The target was an outer membrane protein beta-barrel domain-containing protein from Gammaproteobacteria.

Target sequence: MKKLLLVSLLGTVAATTANAGSTTIQPYVGAGYTFLNNDNVDVHFLGLTGGLQFNEYVGAEVFWNKSVNDIEFDGDLEELGVRTDADVQYYGIGLTAKYPLANNFYAKGMAGYARVDLDVDATYQGYTVSASEDDSGLIIQAGAGYNFTPNLAAEVAYTHVNAFDGFNGVNAQLKYNF

Starting binder sequence: NKIDVDNVDDPEDQIIVVEIGQKFLKAAIKRDPEEAEKIRKELEKAVEKIKKGENAKDELKEIAKKLIILFFFKKKNN

Predicted starting complex, target first:
Amino acid sequence: MKKLLLVSLLGTVAATTANAGSTTIQPYVGAGYTFLNNDNVDVHFLGLTGGLQFNEYVGAEVFWNKSVNDIEFDGDLEELGVRTDADVQYYGIGLTAKYPLANNFYAKGMAGYARVDLDVDATYQGYTVSASEDDSGLIIQAGAGYNFTPNLAAEVAYTHVNAFDGFNGVNAQLKYNF
Amino acid sequence: NKIDVDNVDDPEDQIIVVEIGQKFLKAAIKRDPEEAEKIRKELEKAVEKIKKGENAKDELKEIAKKLIILFFFKKKNN
């Protein structure tokens, strides 16, 4: 990673802090869809985001995403007579960076911290055993957005969650800026 | 009947957890045979505790955690 990119991100955050008294902070909410995969399972999420845009470049947000699909393991467990039901959620906080492109497009990045909660039920011959696990780690997003209006935007971003040895995928959101 | 691994004190429920764990372990060999063998040995130790009338709750909880990690995070070998 080039030191120039890291220094530019840190410089943007510092400049935003120095400008806090002269810039209107813009709250926003969003709702969206995330697909994550780790080579063994595919997980589809619906989620909510809430954040503050401190200036045209930098903001902070919280997010919460909950799985909406039946998470399918390999069929080996079904052949042994075991039915599994798994639920996943991830949530956290992050710092965002936006860079204007042509017209109404912009580049978007986020780096933050996410927790992933995993709950599994296994059923065999009428008995259900429940177990859970969680992990936390870095979340990174990189993508682009489009402003339909000053208040309404859509974003699509490649997403990496560094928990449980890593998930990768795509997030798409519709954002409303107040 | 639902059994929460975090609160499994009844020896009959612990035996059911062992039985389901054995099914998971058979499937886990394709993901990581070395870790599956380690978990198998841990399961045998839990069974020995149950046979002695000792509570194996903590052992079964750790085994369940390891099996969940194997199925979510280890690629199936061909």

Every structure and binding outcome described here was predicted by computation rather than measured.

The first variant, I3Q with F72Y, was predicted to bind far less tightly than the starting design. Q3, on the binder's N-terminal strand, kept the backbone hydrogen bonds to target T128 and S130. Binder F72, on the third helix, had sat in a hydrophobic pocket formed by target V41, I71, F73, A86, L118 and V120. Tyrosine lost touch with F73 and A86 there, along with a backbone hydrogen bond to target N40. A hydroxyl is costly to bury among nonpolar side chains, making F72Y the likelier cause, although it was not isolated. Both mutations were dropped.

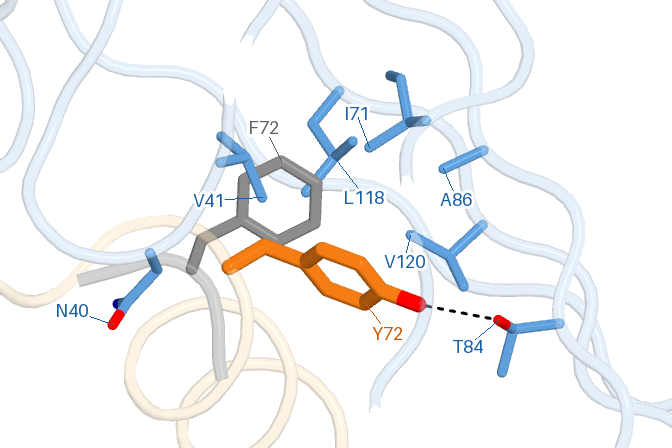
F72Y among target residues including V41, I71, A86, L118 and V120, with the old side chain in gray, the new one in orange and the target's residues in blue. Only one of the repeated predictions is pictured each time, with dashes for its possible hydrogen bonds; only those that persist from model to model count as bonds in the text.

D32N with K74V, compared with the starting design, produced about equivalent predicted binding. Binder loop position 32 had no stable contact with the target before or after. Loop position 74 reached target N40 through its backbone, so valine could keep that hydrogen bond. A salt bridge from binder K76 to target D76 disappeared at no evident cost. The starting design stayed in place.

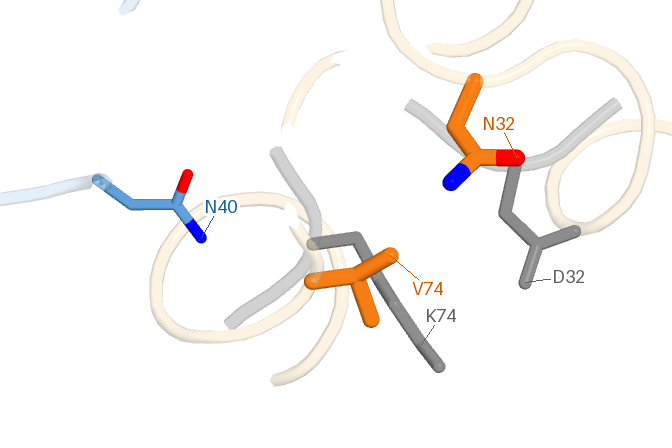
K74V and D32N, shown with target N40.

According to the model, F24L with K65E probably did little to alter affinity. On the binder's first helix, F24 had touched target L77, V82 and A122, whereas the smaller leucine reached only L77. On the third helix, K65E replaced a salt bridge to target E133 with a pairing of like charges. Both changes looked unfavorable, and new contacts elsewhere, such as binder I69 against target E133, may have compensated. Neither mutation was kept.

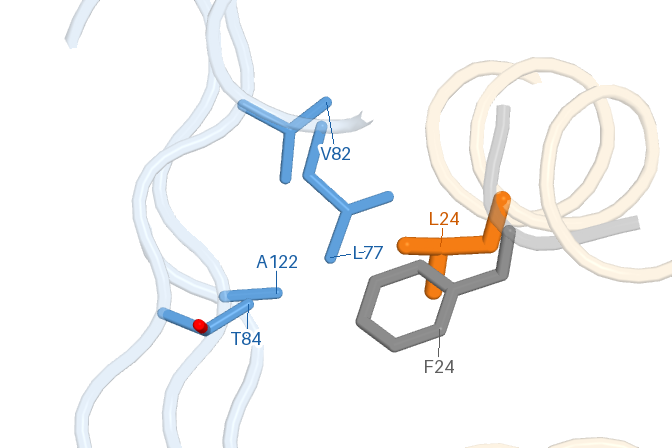
F24L beside target L77, V82, T84 and A122.

K23L with A27V, both on the first helix, seemed to enhance predicted affinity. Leucine lay against the same target residues as the lysine, L80, V82 and Y124, but brought no charge to that largely nonpolar patch. Valine extended position 27's contact from target L77 to D74 and D76, and binder R31 gained a hydrogen bond to the backbone of target F73. Better matched chemistry and fuller packing were both plausible reasons, and their shares could not be separated. This variant became the best design so far.

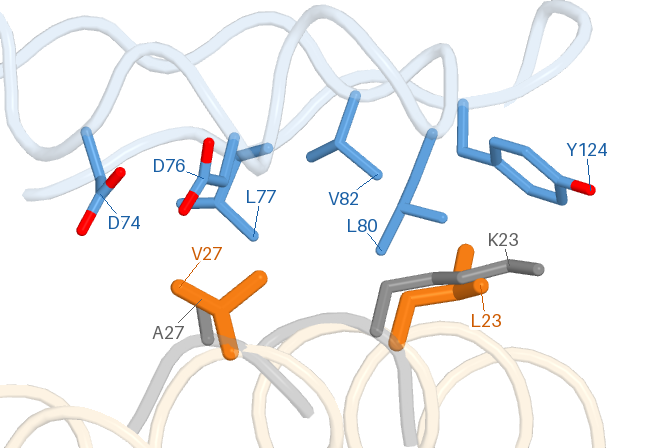
K23L and A27V with target D74, D76, L77, L80, V82 and Y124.

D4N left the binder about equally potent at binding the target in the prediction. Aspartate and asparagine both only grazed target S130 from the N-terminal strand, so the charge apparently mattered little there. The mutation was not carried forward.

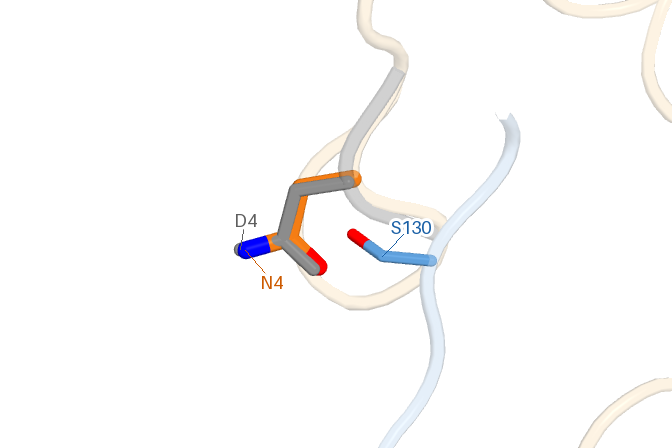
D4N next to target S130.

The predicted affinity conferred by K74V with K75P exceeded that of the best design so far. Both positions, in the loop after the third helix, brushed target N40 before and after, and the proline also came lightly against D39. Binder I69 gained contact with target F164. Proline restricts the backbone and may have steadied the end of the helix. The earlier neutral variant containing K74V also pointed toward K75P, but its background differed and proline was never tried alone. Both mutations were kept.

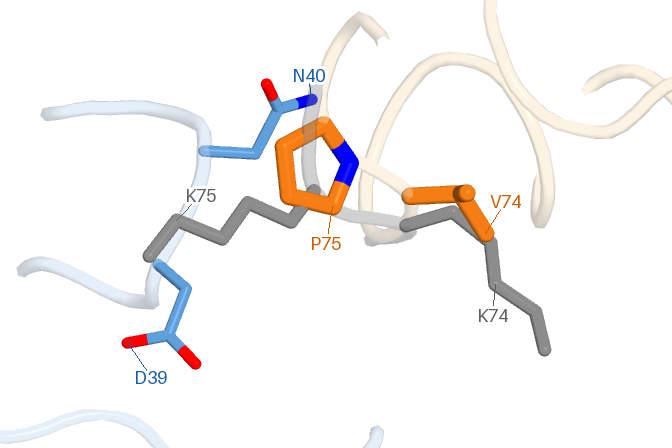
K75P and K74V near target D39 and N40.

The F71Y variant was expected to bind less tightly than the best design so far. Binder F71, on the third helix, had rested against target F73 and L77. Tyrosine kept F73 and the backbone hydrogen bond to target N40 but lost L77, while binder F24 came away from target V82 and T84. In this background, the added hydroxyl may have disturbed the packing shared by the first and third helices. F71 was retained.

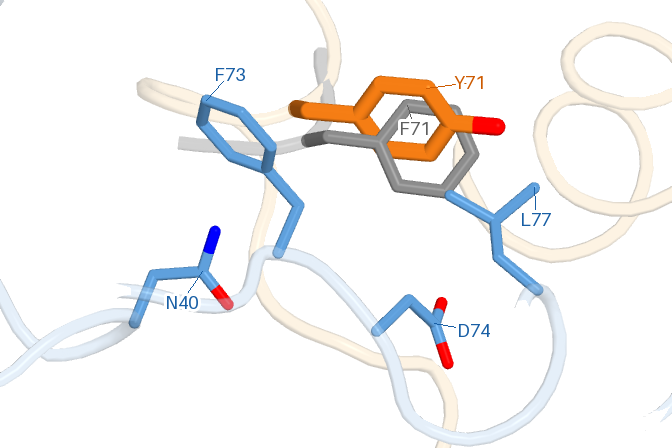
F71Y with target N40, F73, D74 and L77.

L70F, compared with the best design so far, produced tighter predicted binding. Neither side chain at this third-helix position made lasting contact with the target, so any effect was presumably indirect, perhaps through the binder's own packing. Nearby, binder V74 gained a backbone hydrogen bond to target N40, I69 met target E133, and K76 exchanged a salt bridge with target D74 for a hydrogen bond to the backbone of target F73. L70F was carried forward.

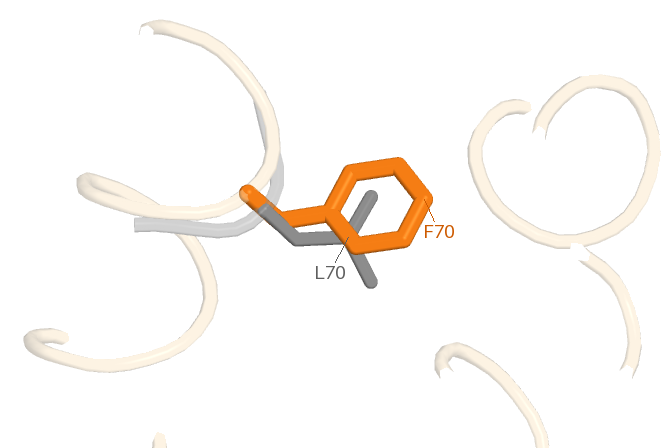
L70F, with no target residue close enough to be drawn.

In the model, I20L with K65H probably lowered affinity. Leucine on the first helix kept target Y124 and V129 and added V82 and A122. Histidine traded the salt bridge with target E133 for hydrogen bonds to E133 and the backbone of S132. These contacts did not explain the decline, particularly as an earlier variant had tolerated losing that salt bridge. The different branching of leucine may have fitted less well, but neither mutation was isolated, and both were dropped.

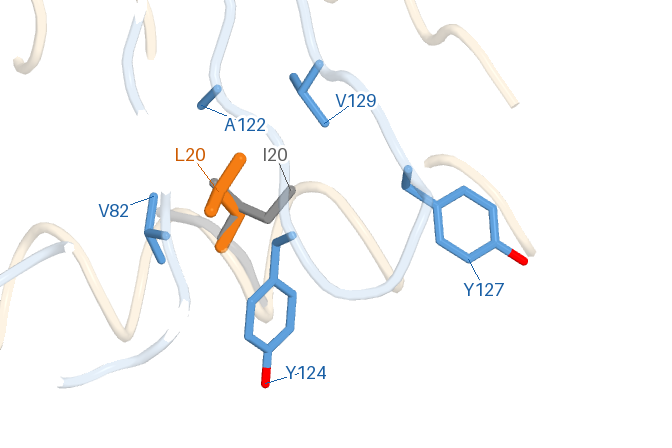
I20L among target V82, A122, Y124, Y127 and V129.

D4N, tried again on the updated design, seemed to leave predicted affinity intact. Binder position 4 still made only glancing contact with target S130, and the aspartate stayed.

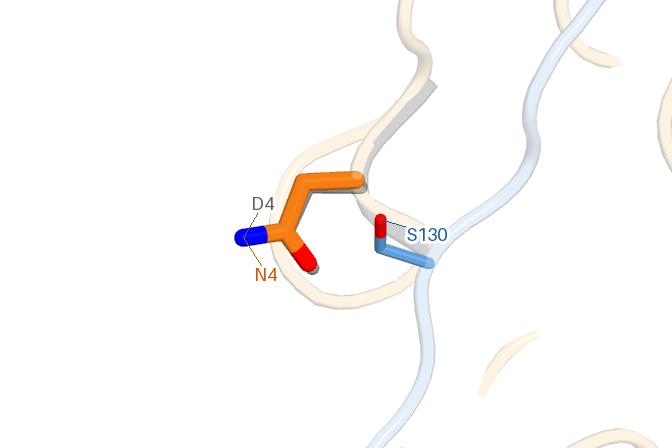
D4N alongside target S130.

K2H was predicted to make the binder neither more nor less potent at binding the target. On the N-terminal strand, K2 had formed a salt bridge with target D121 and leaned on T128. Histidine kept T128 and replaced the salt bridge with a hydrogen bond to S130, apparently an even exchange. The best design so far was unchanged.

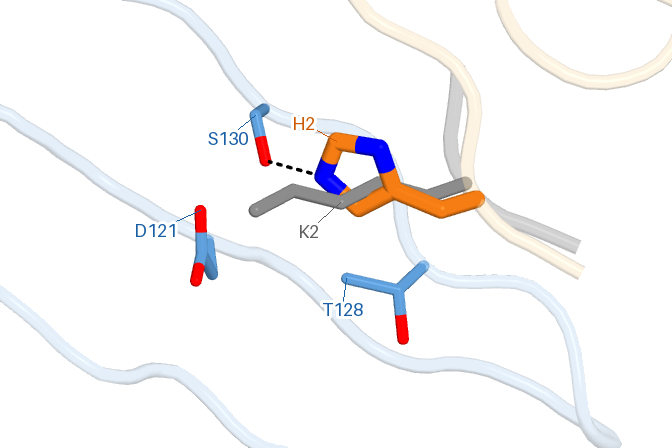
K2H with target D121, T128 and S130.

The computed affinity conferred by V5I, L23F and F72K together trailed far behind that of the best design so far. No reliable bound arrangement emerged, so new contacts could not be read. Binder V5 had paired with the backbone of target S130, L23 had covered target L80, V82 and Y124, and F72 had filled the hydrophobic pocket. Putting a charge into that pocket was the most obvious liability, though the larger side chains at 5 and 23 could have contributed. All three were discarded.

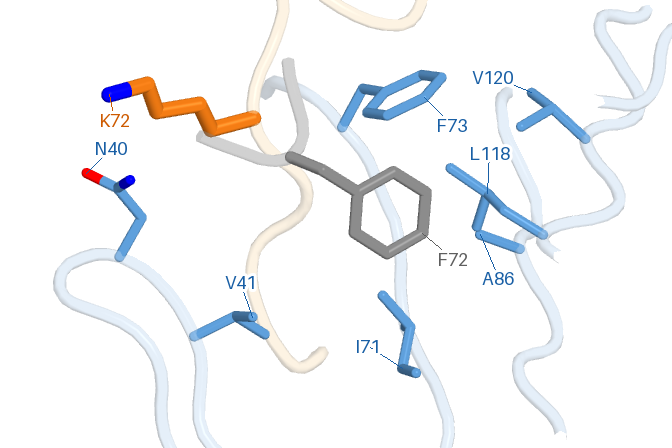
F72K amid target residues including V41, I71, F73, L118 and V120.

The V17L variant was predicted to bind less tightly than the best design so far. Both side chains touched target V129 from the first helix, so the contacts offered no clear explanation. The longer leucine may have suited the available space less well. V17 was retained.

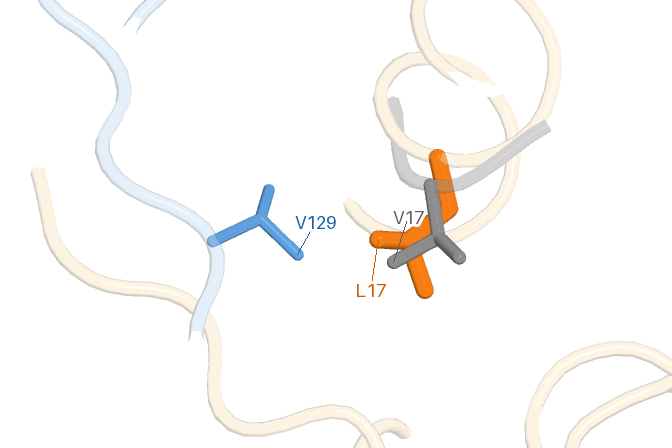
V17L against target V129.

K2R, compared with the best design so far, gave about the same predicted binding. Arginine preserved the positive charge and the salt bridge to target D121 but gave up contact with T128. Binder position 2 thus appeared to accept several polar side chains. The mutation was not kept.

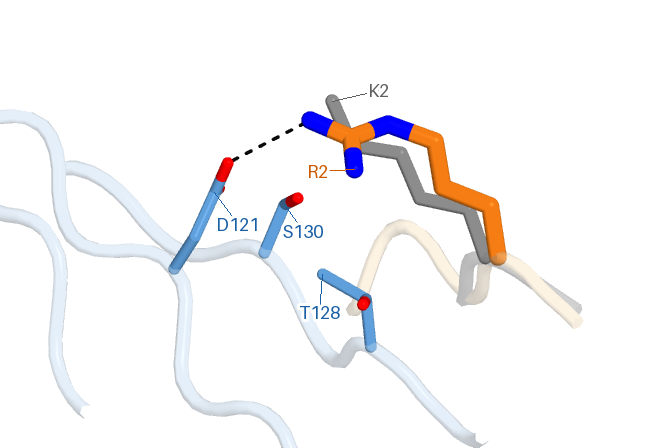
K2R with target D121, T128 and S130.

By the model's estimate, L23M with F72Y probably lowered affinity by a large margin. Methionine kept target V82 and Y124 but lost L80, and neighboring first-helix contacts with target V82, D74 and D76 fell away. Tyrosine still occupied the pocket, gaining target A86 and V120 while losing I71 and V88. This second large decline involving F72Y strengthened the inference that the pocket disfavored a hydroxyl, although L23M may have shared the blame. Both were dropped.

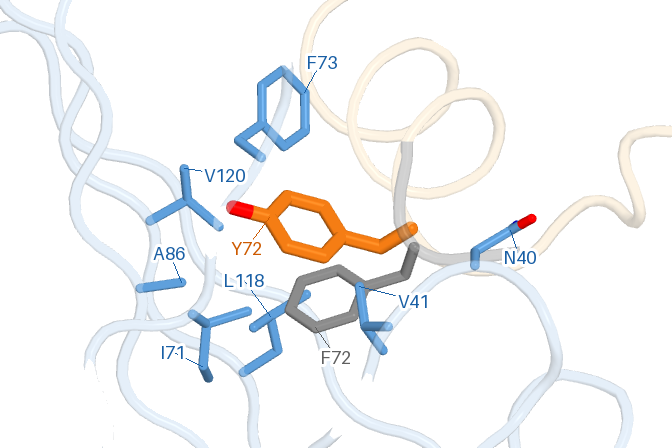
F72Y surrounded by target residues including V41, I71, F73, A86, L118 and V120.

K2H with V8A and I69V appeared to enhance predicted affinity. H2 again exchanged the salt bridge to target D121 for a hydrogen bond to S130. Binder loop position 8 had no regular target contact in either form. On the third helix, the shorter V69 kept target F164 and withdrew from E133, possibly sparing that charged residue a nonpolar neighbor. Since K2H alone had been neutral, the gain probably involved V8A, I69V or the combination. All three were carried forward.

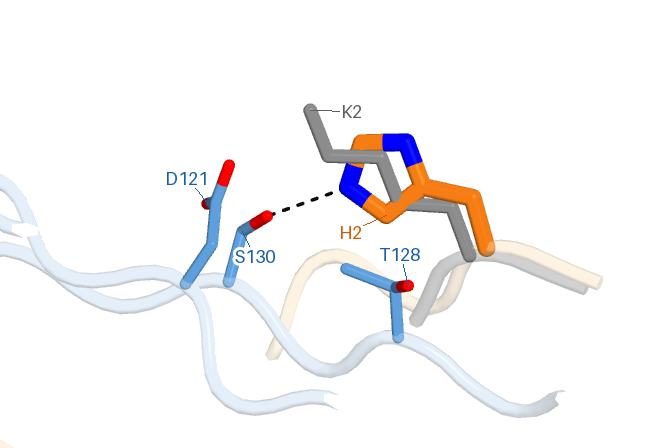
K2H beside target D121, T128 and S130.

E19I, R31W and I68R together rendered the binder far less potent at binding the target in the prediction, which yielded no trustworthy complex. Binder E19 had lain against target Y124, R31 had formed a salt bridge with target D74, and I68 had nestled against target L118, V120, A131 and S132. Arginine at 68 would bring a charge onto a mostly nonpolar surface, while tryptophan at 31 could not keep the salt bridge. No single mutation could be held responsible, and none was kept.

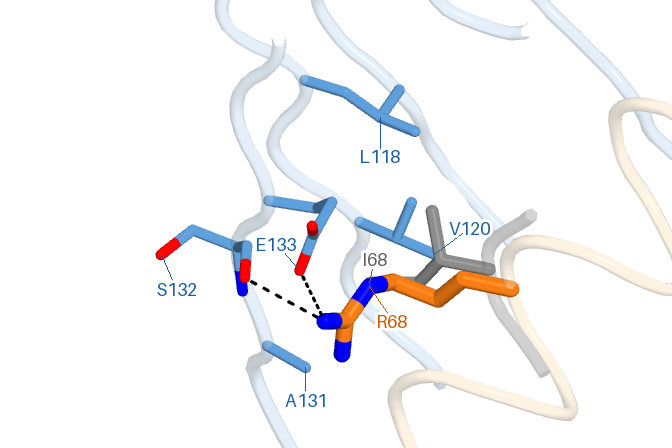
I68R with target L118, V120, A131, S132 and E133.

The predicted affinity conferred by N7D, F71Y and N77D roughly equaled that of the best design so far. Binder loop positions 7 and 77 stayed without persistent target contacts. This time Y71 held both target F73 and L77, whereas it had lost L77 in the earlier, weaker variant. The cost of tyrosine therefore seemed to depend on the surrounding sequence. These mutations were not adopted.

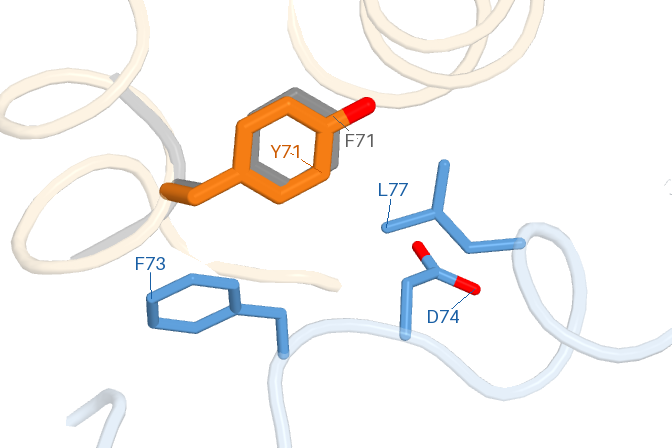
F71Y near target F73, D74 and L77.

The best design overall carried K2H, V8A, K23L, A27V, I69V, L70F, K74V and K75P. It was predicted to bind far better than the starting design, with a confidently modelled interface.

Final binder sequence: NHIDVDNADDPEDQIIVVEIGQLFLKVAIKRDPEEAEKIRKELEKAVEKIKKGENAKDELKEIAKKLIVFFFFVPKNN

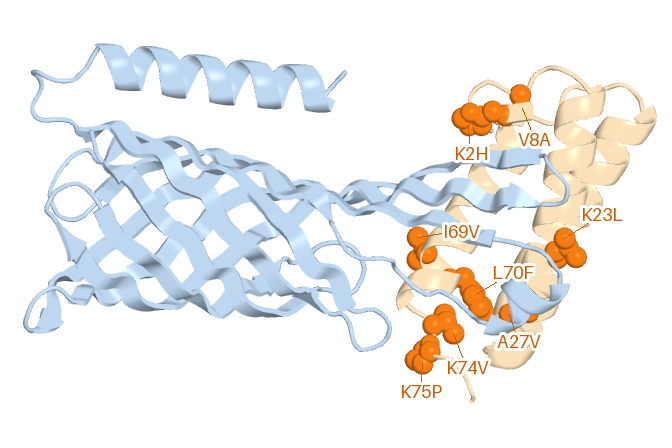
The whole final complex, with the target in pale blue, the binder in pale orange and the side chains that differ from the start as orange spheres.

For this target, the predictions favored a largely nonpolar interface alongside a paired strand. On the binder's third helix, they favored phenylalanine at 72 in the pocket around target V41, I71, F73 and L118, and isoleucine at 68 against target L118 and V120. Variants with tyrosine or lysine at 72, or arginine at 68, all fared far worse, though each carried other mutations. Phenylalanine was the safer choice at 71 and helped at 70 without a steady target contact. Binder V69 and F73 covered target F164.

On the first helix, the predictions favored the aliphatic pair L23 and V27 over the target's L77, L80 and V82 patch. They also favored keeping V17 and, less certainly, I20 against target V129, where leucine substitutions accompanied weaker predicted binding. Binder K30 and R31 supplied positive charge opposite target D76 and D74.

The N-terminal strand held target T128 and S130 mainly through its backbone and tolerated the polar substitutions tried at binder positions 2 and 4. After the third helix, V74 with P75 was preferred to the original lysines. Salt bridges from binder positions 2 and 65 appeared dispensable, so the predictions favored protecting the hydrophobic packing first and keeping charges and hydroxyls out of the central pocket.